The target is a response receiver protein from Geotalea: MASAKNEKKARILIAEDDPMASNLLQNMLDLIGFDTDVAQTGAEAVKMWEQGEYDLITMDVQMPRMDGLTATRIIREKEKATGGHIPIVAMSAHTFSEDEEKGYAAGMDAYLTKPLDLEHGLATIKALIEC

The starting binder is a nanobody, numbered sequentially along its chain: QVQLAETGGGLVQPGGARTLSCAASESVRSFAISGWYRQAPGKPRELVAEIYITGYKYYGDSLKGRFTISRDNAANTVNLQMNNLAPEDTALYYCNARLRRRGRLYHYWGQGTQVTVSS

Modelled complex:
Amino acid sequence: MASAKNEKKARILIAEDDPMASNLLQNMLDLIGFDTDVAQTGAEAVKMWEQGEYDLITMDVQMPRMDGLTATRIIREKEKATGGHIPIVAMSAHTFSEDEEKGYAAGMDAYLTKPLDLEHGLATIKALIEC
Amino acid sequence: QVQLAETGGGLVQPGGARTLSCAASESVRSFAISGWYRQAPGKPRELVAEIYITGYKYYGDSLKGRFTISRDNAANTVNLQMNNLAPEDTALYYCNARLRRRGRLYHYWGQGTQVTVSS
Repeated sequence: MASAKNEKKARILIAEDDPMASNLLQNMLDLIGFDTDVAQTGAEAVKMWEQGEYDLITMDVQMPRMDGLTATRIIREKEKATGGHIPIVAMSAHTFSEDEEKGYAAGMDAYLTKPLDLEHGLATIKALIEC
Repeated sequence: QVQLAETGGGLVQPGGARTLSCAASESVRSFAISGWYRQAPGKPRELVAEIYITGYKYYGDSLKGRFTISRDNAANTVNLQMNNLAPEDTALYYCNARLRRRGRLYHYWGQGTQVTVSS
């Protein structure tokens, strides 16, 4: 019981340009025991990932200027030099099979639809962090 | 390398049932996510069912209720029970697993097993 205060919370980087969507996801993840930070663009997500220590990224596929697929490819390329493989979970309003295949080809590890099903989202995040 | 081998495909009559099995060269209990996908001719591959390391199960929207995914730890398989099959279920069915090893997450695919529902 007492050791729970000494455990490091998993930190999730939320890449999402819509402030209402990012706030909702941030609140949901906080309630279930994760720390979160928000990036509003793909470029910001790459920069924050480089500068911080994160256990997982939720990456909105469609963001202005730099989309989630491009950000993912950049992260995977940089990981060739540094090692590691941060879990990246795609977030998209659509579940078209072609878009999922493009996400996996870019290096994403799982795919979630918006609006988020909390049970499915939690199961996915736990599986990729705790495995 | 993880090897995944699908079995159980074949020709089935409309309304029939079939169980597909995915035998794995590594413990199925260690897979972060594993499941079944299918690809009909001329269509993209689509999700049928996934089972998570936690035991959580997720099904494609149009398949809920007819198909059931499970792990058999003794046989070391990920299984898909398909009921009330129809011609639109005709496809090549693939097993997939995602496994974290030494800080990396790997995707593994089987070669697929064909299910054909006669008209």

Every structure and binding effect described here comes from computer prediction, not from measurement.

## Trial 1: position 32

Q: If you tried isoleucine in place of Ala32 in the binder's CDR1, what outcome would you anticipate?

A: A predicted improvement in binding. Like alanine, isoleucine rests against the target's Ala127 and Cys131, and its larger hydrophobic side chain probably fills that spot better. The binder's His107 also gains a hydrogen bond to the backbone of target Asp109, while the binder's Ile53 leaves Ala127. This variant becomes the parent sequence, the best design so far, on which mutations are built until another beats it.

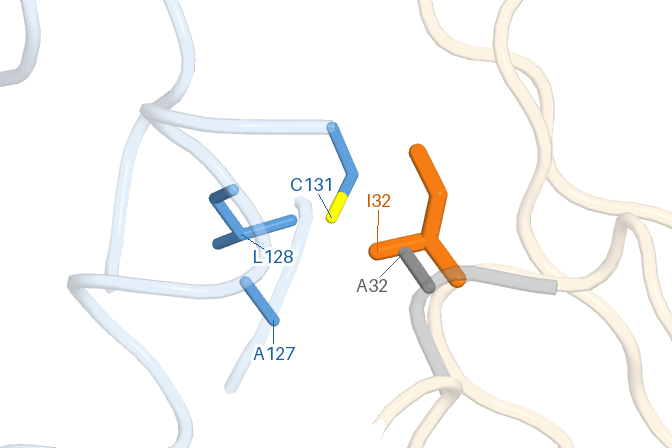
Isoleucine in place of binder Ala32 near Ala127, Leu128 and Cys131, with the old side chain gray, the new one orange and target residues blue. Here and below, any dashes link polar atoms that lie close in one sampled model; the text counts only contacts that most of the models share.

## Trial 2: position 98

Q: True or false: glutamate in place of Arg98, in CDR3, weakens the nanobody's predicted binding.

A: True, it is predicted to become far weaker. Arginine donates hydrogen bonds to the target's Tyr104 and the backbone of Asp109, whereas the variant has no reliable placement on the target. A likely problem is the negative charge introduced near Asp109.

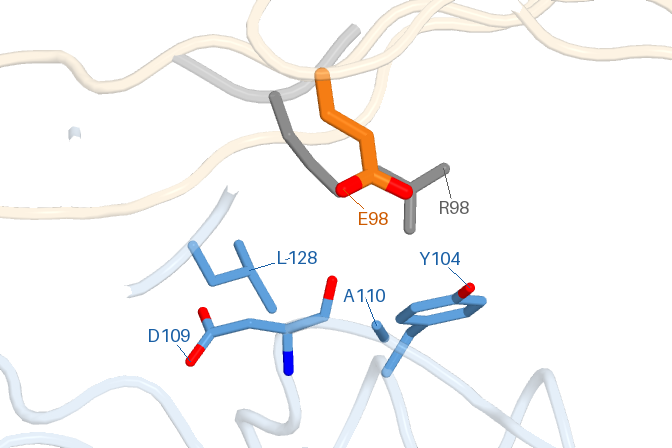
Glutamate in place of binder Arg98, near target Tyr104, Asp109 and Leu128.

## Trial 3: positions 33 and 104

Q: Would a binder with serine in place of both Ile33 and Arg104 outcompete the parent sequence?

A: No, it is predicted to lose badly, with no convincing bound arrangement. In the parent sequence, Arg104 in CDR3 lies against the target's His85, while Ile33 in CDR1 makes no lasting contact. Small, polar serine removes nonpolar surface at both sites, and either loss could matter.

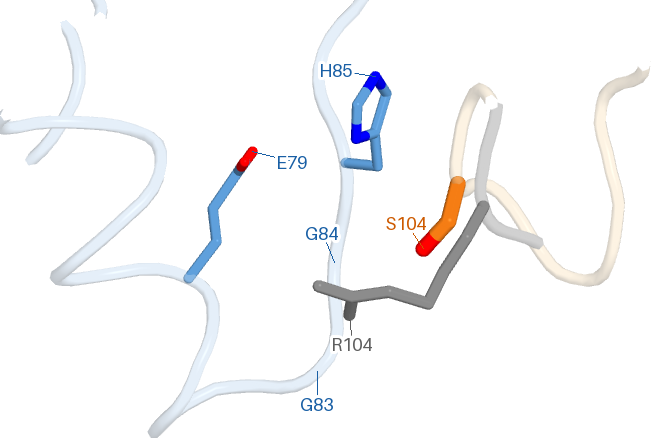
Serine in place of binder Arg104, overlaid on the parent sequence's pose near target Glu79 and His85.

## Trial 4: positions 52, 58, 98 and 107

Q: What would you anticipate from a binder with phenylalanine in place of Tyr52, valine in place of Tyr58, histidine in place of Arg98 and methionine in place of His107?

A: A steep predicted decline, leaving the complex uncertain. In CDR2, Tyr52 hydrogen-bonds to the target's His120 and Thr124, and Tyr58 leans on His120. In CDR3, Arg98 and His107 both engage the target's Tyr104 and Asp109. Both regions change at once, so no single mutation can be blamed.

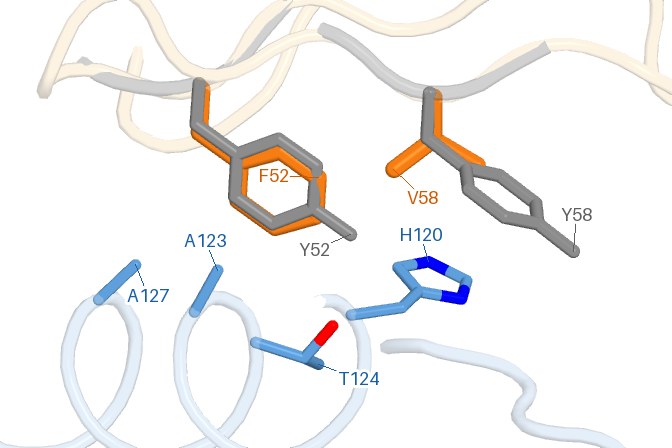
Phenylalanine in place of binder Tyr52 and valine in place of Tyr58, overlaid on the parent sequence's pose near target His120, Ala123 and Thr124.

## Trial 5: positions 105 and 107

Q: True or false: histidine in place of Leu105 and tyrosine in place of His107 weaken the nanobody's predicted binding.

A: True, the modelled binding is much weaker, and no dependable pose emerges. Leu105 nestles against the target's His85, Asp109 and Leu128, where a polar ring may fit poorly. Tyrosine could also be too long to reproduce His107's bond to the Asp109 backbone.

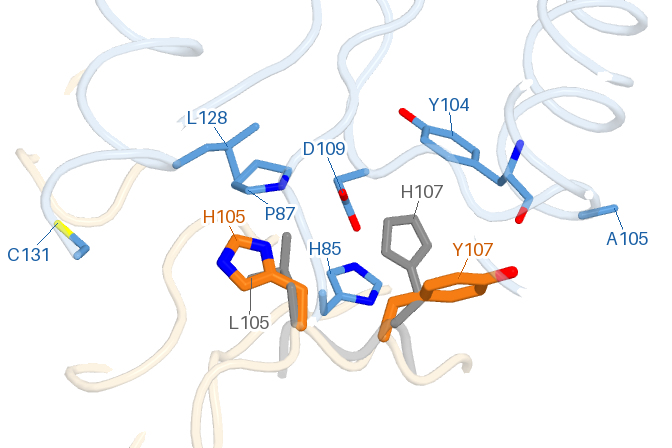
Histidine in place of binder Leu105 and tyrosine in place of His107, overlaid on the parent sequence's pose near target His85, Tyr104, Asp109 and Leu128.

## Trial 6: positions 52, 56, 103 and 104

Q: Would a binder with tryptophan in place of Tyr52, arginine in place of Tyr56, asparagine in place of Gly103 and leucine in place of Arg104 outcompete the parent sequence?

A: No, it is expected to fall far behind, with its placement unresolved. The two tyrosines cover the target helix from Glu119 to Thr124, while Gly103 grazes the target's His85 and Arg104 rests on it. Disturbing the helix contacts is a plausible cause, though this trial cannot single it out.

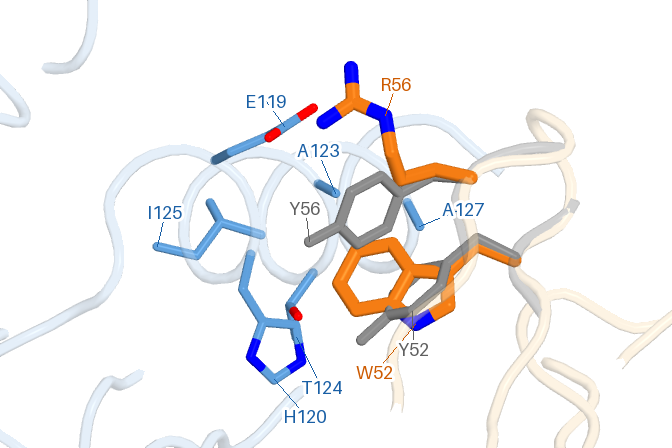
Tryptophan in place of binder Tyr52 and arginine in place of Tyr56, overlaid on the parent sequence's pose near target Glu119, His120, Ala123 and Thr124.

## Trial 7: position 52

Q: If you tried only tryptophan in place of Tyr52 in the binder, what would you anticipate?

A: A large predicted decline. Tyrosine fits against the target's Ala123 and Thr124 while hydrogen-bonding to His120 and Thr124. With tryptophan the binder finds no credible pose, suggesting that the double ring is too bulky here.

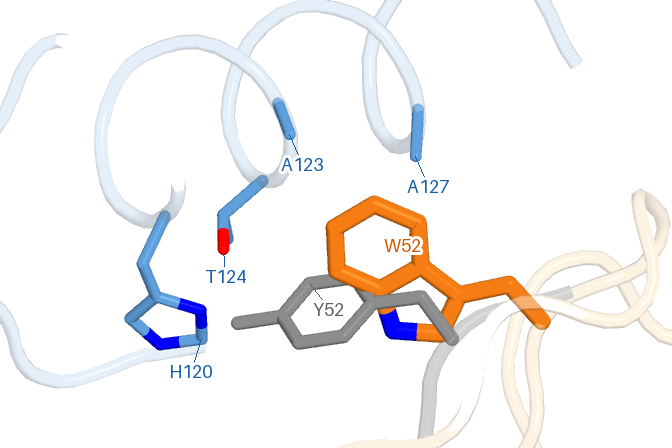
Tryptophan in place of binder Tyr52, near target His120, Ala123 and Thr124.

## Trial 8: position 58

Q: True or false: isoleucine in place of Tyr58 weakens the nanobody's predicted binding.

A: True, it is computed to be weaker. Tyrosine lies against the target's His120, but isoleucine keeps no consistent contact, and the binder's His107 loses its bond to the backbone of target Asp109. A long, flat ring seems better suited to meeting His120 than a short, branched chain.

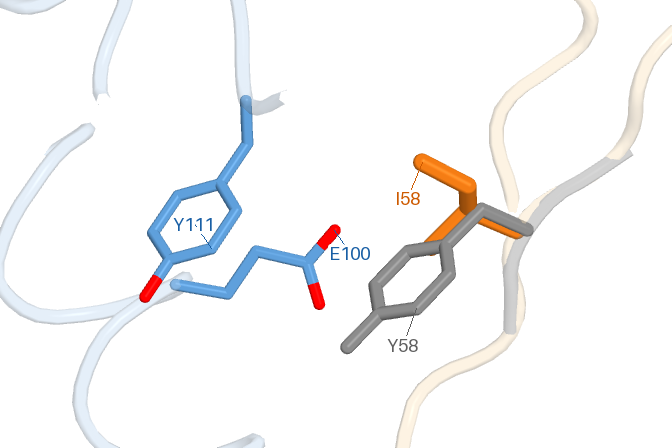
Isoleucine in place of binder Tyr58, with the old binder overlaid on the new pose and target Glu100 and Tyr111 drawn.

## Trial 9: positions 32 and 103

Q: Would a binder with phenylalanine in place of Ile32 and proline in place of Gly103 outcompete the parent sequence?

A: No, it is predicted to lose heavily, without a well-defined complex. Phenylalanine may crowd the target's Ala127 and Cys131, where isoleucine sits. Gly103 only brushes the target's His85, but rigid proline could distort CDR3.

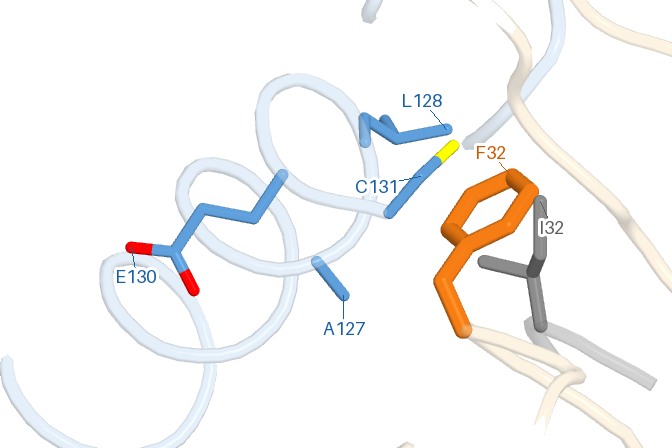
Phenylalanine in place of binder Ile32, near target Ala127, Leu128 and Cys131.

## Trial 10: positions 52 and 105

Q: If you tried tryptophan in place of Tyr52 with isoleucine in place of Leu105 in the binder, what would you anticipate?

A: A sharp predicted decline, with no trustworthy pose. Tryptophan alone does as much harm at the target's His120 and Thr124, so this says little about how isoleucine suits leucine's spot by the target's His85, Asp109 and Leu128.

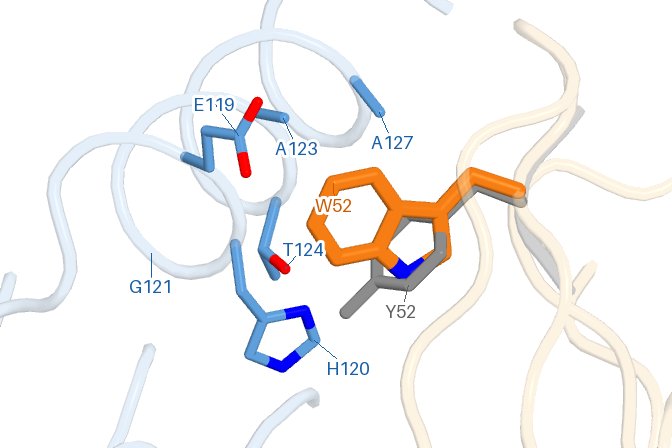
Tryptophan in place of binder Tyr52, near target His120, Ala123, Thr124 and Ala127.

## Trial 11: positions 54 and 105

Q: True or false: asparagine in place of Thr54 and isoleucine in place of Leu105 weaken the nanobody's predicted binding.

A: False, it is predicted to become stronger. Isoleucine keeps leucine's contacts with the target's His85 and Asp109 and trades Leu128 for Pro87. Position 54, in CDR2, has no persistent contact before or after. The binder's Arg104 gains a hydrogen bond to the backbone of target Glu79, while His107 loses its bond to Asp109. These shifts do not clearly explain the gain, and both mutations enter the parent sequence.

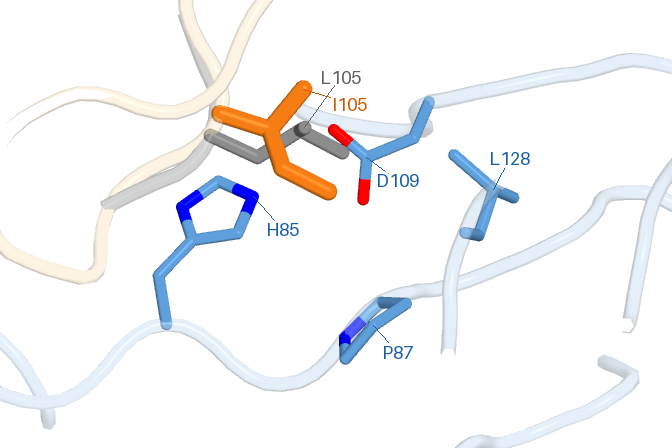
Isoleucine in place of binder Leu105, near target His85, Pro87, Asp109 and Leu128.

## Trial 12: positions 52, 100, 103 and 105

Q: Would a binder with tryptophan in place of Tyr52, serine in place of Arg100, lysine in place of Gly103 and leucine in place of Ile105 outcompete the parent sequence?

A: No, its predicted binding is far poorer and its pose undetermined. Arg100 in CDR3 hydrogen-bonds to the backbone of target Leu128 and Cys131, probably beyond serine's reach, and the binder's positions 103 and 105 adjoin the target's His85. Still, tryptophan could account for the whole loss.

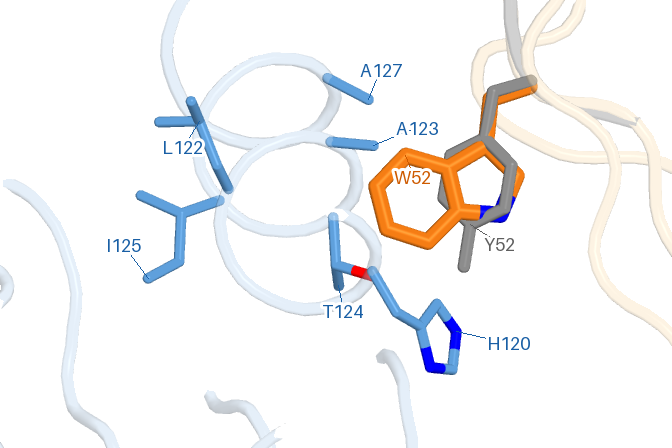
Tryptophan in place of binder Tyr52, overlaid on the parent sequence's pose near target His120, Ala123 and Thr124.

## Trial 13: positions 53, 58, 98 and 105

Q: What would you anticipate from a binder with tryptophan in place of Ile53, phenylalanine in place of Tyr58, lysine in place of Arg98 and glutamate in place of Ile105?

A: A major predicted decline, with no settled binding mode. In the parent sequence, Ile53 touches the target's Cys131, Tyr58 meets His120, and Arg98 bonds to Tyr104 and Asp109. Glutamate is a natural suspect, putting negative charge where Ile105 contacts the target's Asp109, but its effect is not isolated.

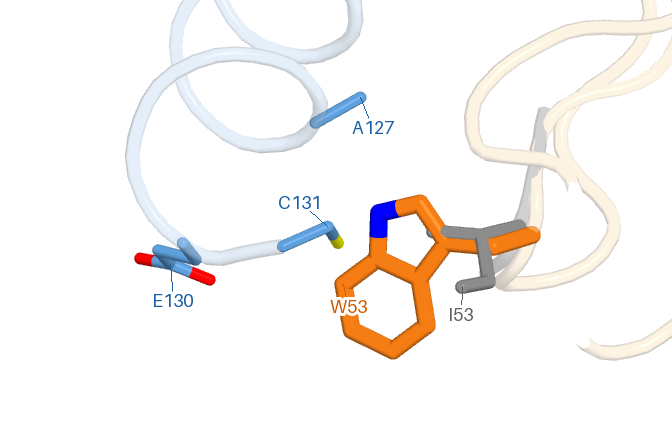
Tryptophan in place of binder Ile53, overlaid on the parent sequence's pose near target Ala127, Glu130 and Cys131.

## Trial 14: positions 52, 53, 98 and 104

Q: True or false: histidine in place of Tyr52, arginine in place of Ile53, isoleucine in place of Arg98 and valine in place of Arg104 weaken the nanobody's predicted binding.

A: False, the modelled binding grows stronger. His52 stays against the target's Ala123 and Thr124 without tyrosine's hydrogen bonds. The binder's Glu50 now touches and hydrogen-bonds to target His120, perhaps because the smaller ring makes room, and the binder's Ile33 settles on target Ala127.

Arg53 only skims the target's Cys131. Ile98 gives up arginine's hydrogen bonds and just grazes target Asp109, while Val104 keeps the contact with target His85 but loses the bond to Glu79. The old bonds thus appear dispensable in this combination. No mutation can take sole credit, and all four join the parent sequence.

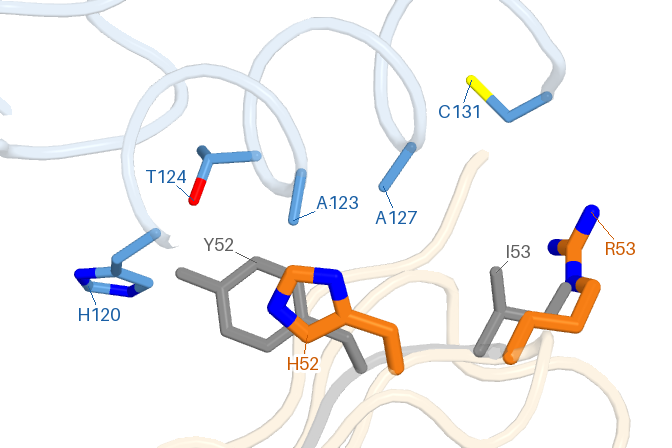
Histidine in place of binder Tyr52 and arginine in place of Ile53, near target His120, Ala123, Thr124 and Cys131.

## Trial 15: position 56

Q: Would a binder with histidine in place of Tyr56 outcompete the parent sequence?

A: No, it is predicted to lose. Tyrosine spans the target's Glu119, His120 and Ala123, while the smaller histidine holds no steady contact. The binder's Ile33, Leu47 and Tyr58 pick up contacts with target Thr124, His120 and Glu119 respectively, apparently without making up the loss.

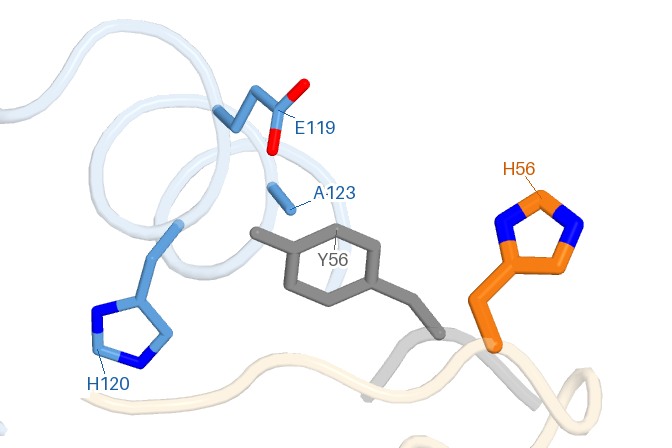
Histidine in place of binder Tyr56, near target Glu119, His120 and Ala123.

## Trial 16: position 56

Q: If you tried asparagine in place of Tyr56 in the binder, what would you anticipate?

A: A predicted decline. Asparagine also loses touch with the target's Glu119, His120 and Ala123, and the same new contacts appear elsewhere. Together, the two mutations suggest that this site needs tyrosine's reach and broad face.

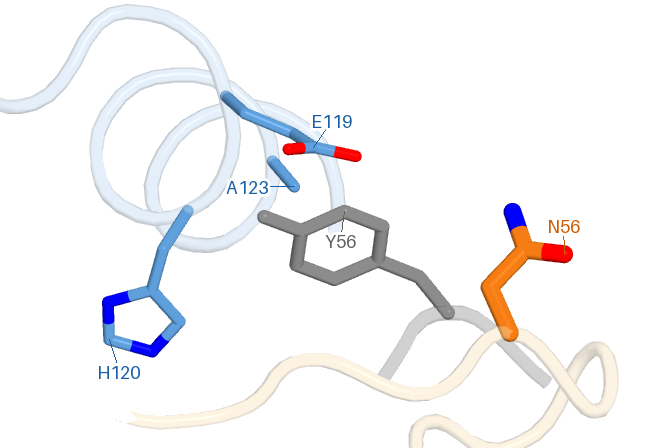
Asparagine in place of binder Tyr56, near target Glu119, His120 and Ala123.

## Trial 17: position 33

Q: True or false: aspartate in place of Ile33 weakens the nanobody's predicted binding.

A: True, it is predicted to be far weaker and cannot be placed with confidence. Ile33 now rests on the target's Ala127, whose methyl group offers a charge no partner. Burying aspartate there is probably costly, and the earlier variant carrying Ser33 also fits a preference for a nonpolar side chain.

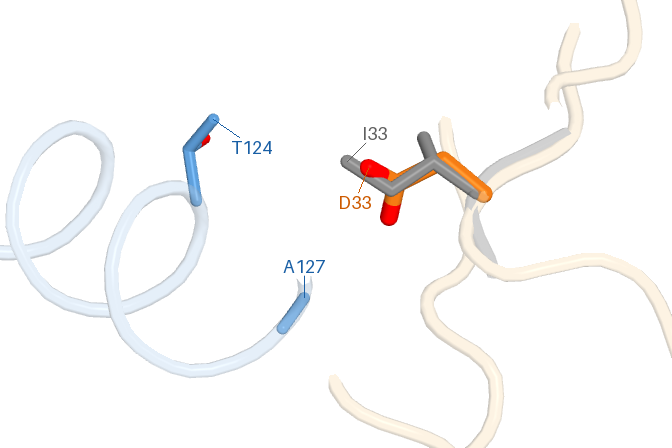
Aspartate in place of binder Ile33, overlaid on the parent sequence's pose near target Thr124 and Ala127.

## Trial 18: position 105

Q: Would a binder with leucine in place of Ile105 outcompete the parent sequence?

A: Plausibly not; in the predictions they look evenly matched. Leucine keeps the contacts with the target's His85, Pro87 and Asp109 and adds Leu128. Either hydrophobic shape seems to fit, which cautions against crediting isoleucine for the gain in trial 11. The parent sequence keeps Ile105.

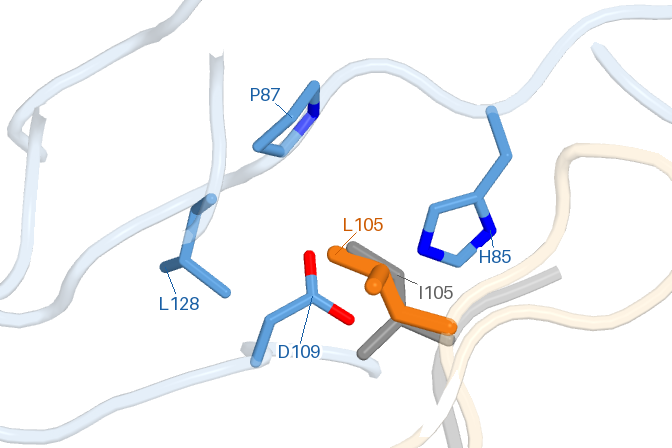
Leucine in place of binder Ile105, near target His85, Pro87, Asp109 and Leu128.

## What the predictions favor

The best design comes from trial 14. It carries Ile32, His52, Arg53, Asn54, Ile98, Val104 and Ile105, has a confidently modelled interface, and is predicted to bind far better than the starting nanobody.

Its sequence is: QVQLAETGGGLVQPGGARTLSCAASESVRSFIISGWYRQAPGKPRELVAEIHRNGYKYYGDSLKGRFTISRDNAANTVNLQMNNLAPEDTALYYCNAILRRRGVIYHYWGQGTQVTVSS

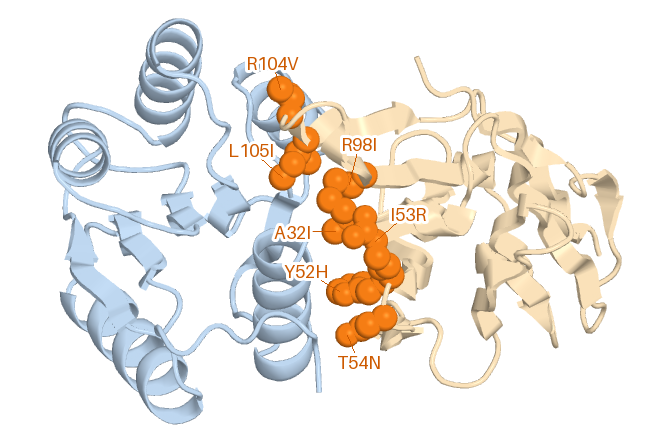
The final complex, with the target pale blue, the binder pale orange and side chains that differ from the start as orange spheres.

Along the target's helix from Glu119 to Ala127 and the nearby Cys131, the predictions favor closely fitted side chains. Binder positions 32 and 33 suit isoleucine against Ala127, with Ile32 also meeting Cys131. Position 52 takes a single ring against Ala123 and Thr124, and tyrosines at 56 and 58 cover the area around His120, to which the binder's Glu50 hydrogen-bonds.

In CDR3, the predictions favor isoleucine or leucine at 105, against the target's His85, Pro87 and Asp109. The best design also sets Val104 on target His85, His107 on target Tyr104 and Arg100 on target Cys131, though none of these is tested alone. Its framework residues Pro44 and Arg45 meet the target's Phe96 and Ser97.

The predictions argue against tryptophan at binder position 52, negative charge at 33 or 98, smaller polar side chains at 56, and isoleucine at 58.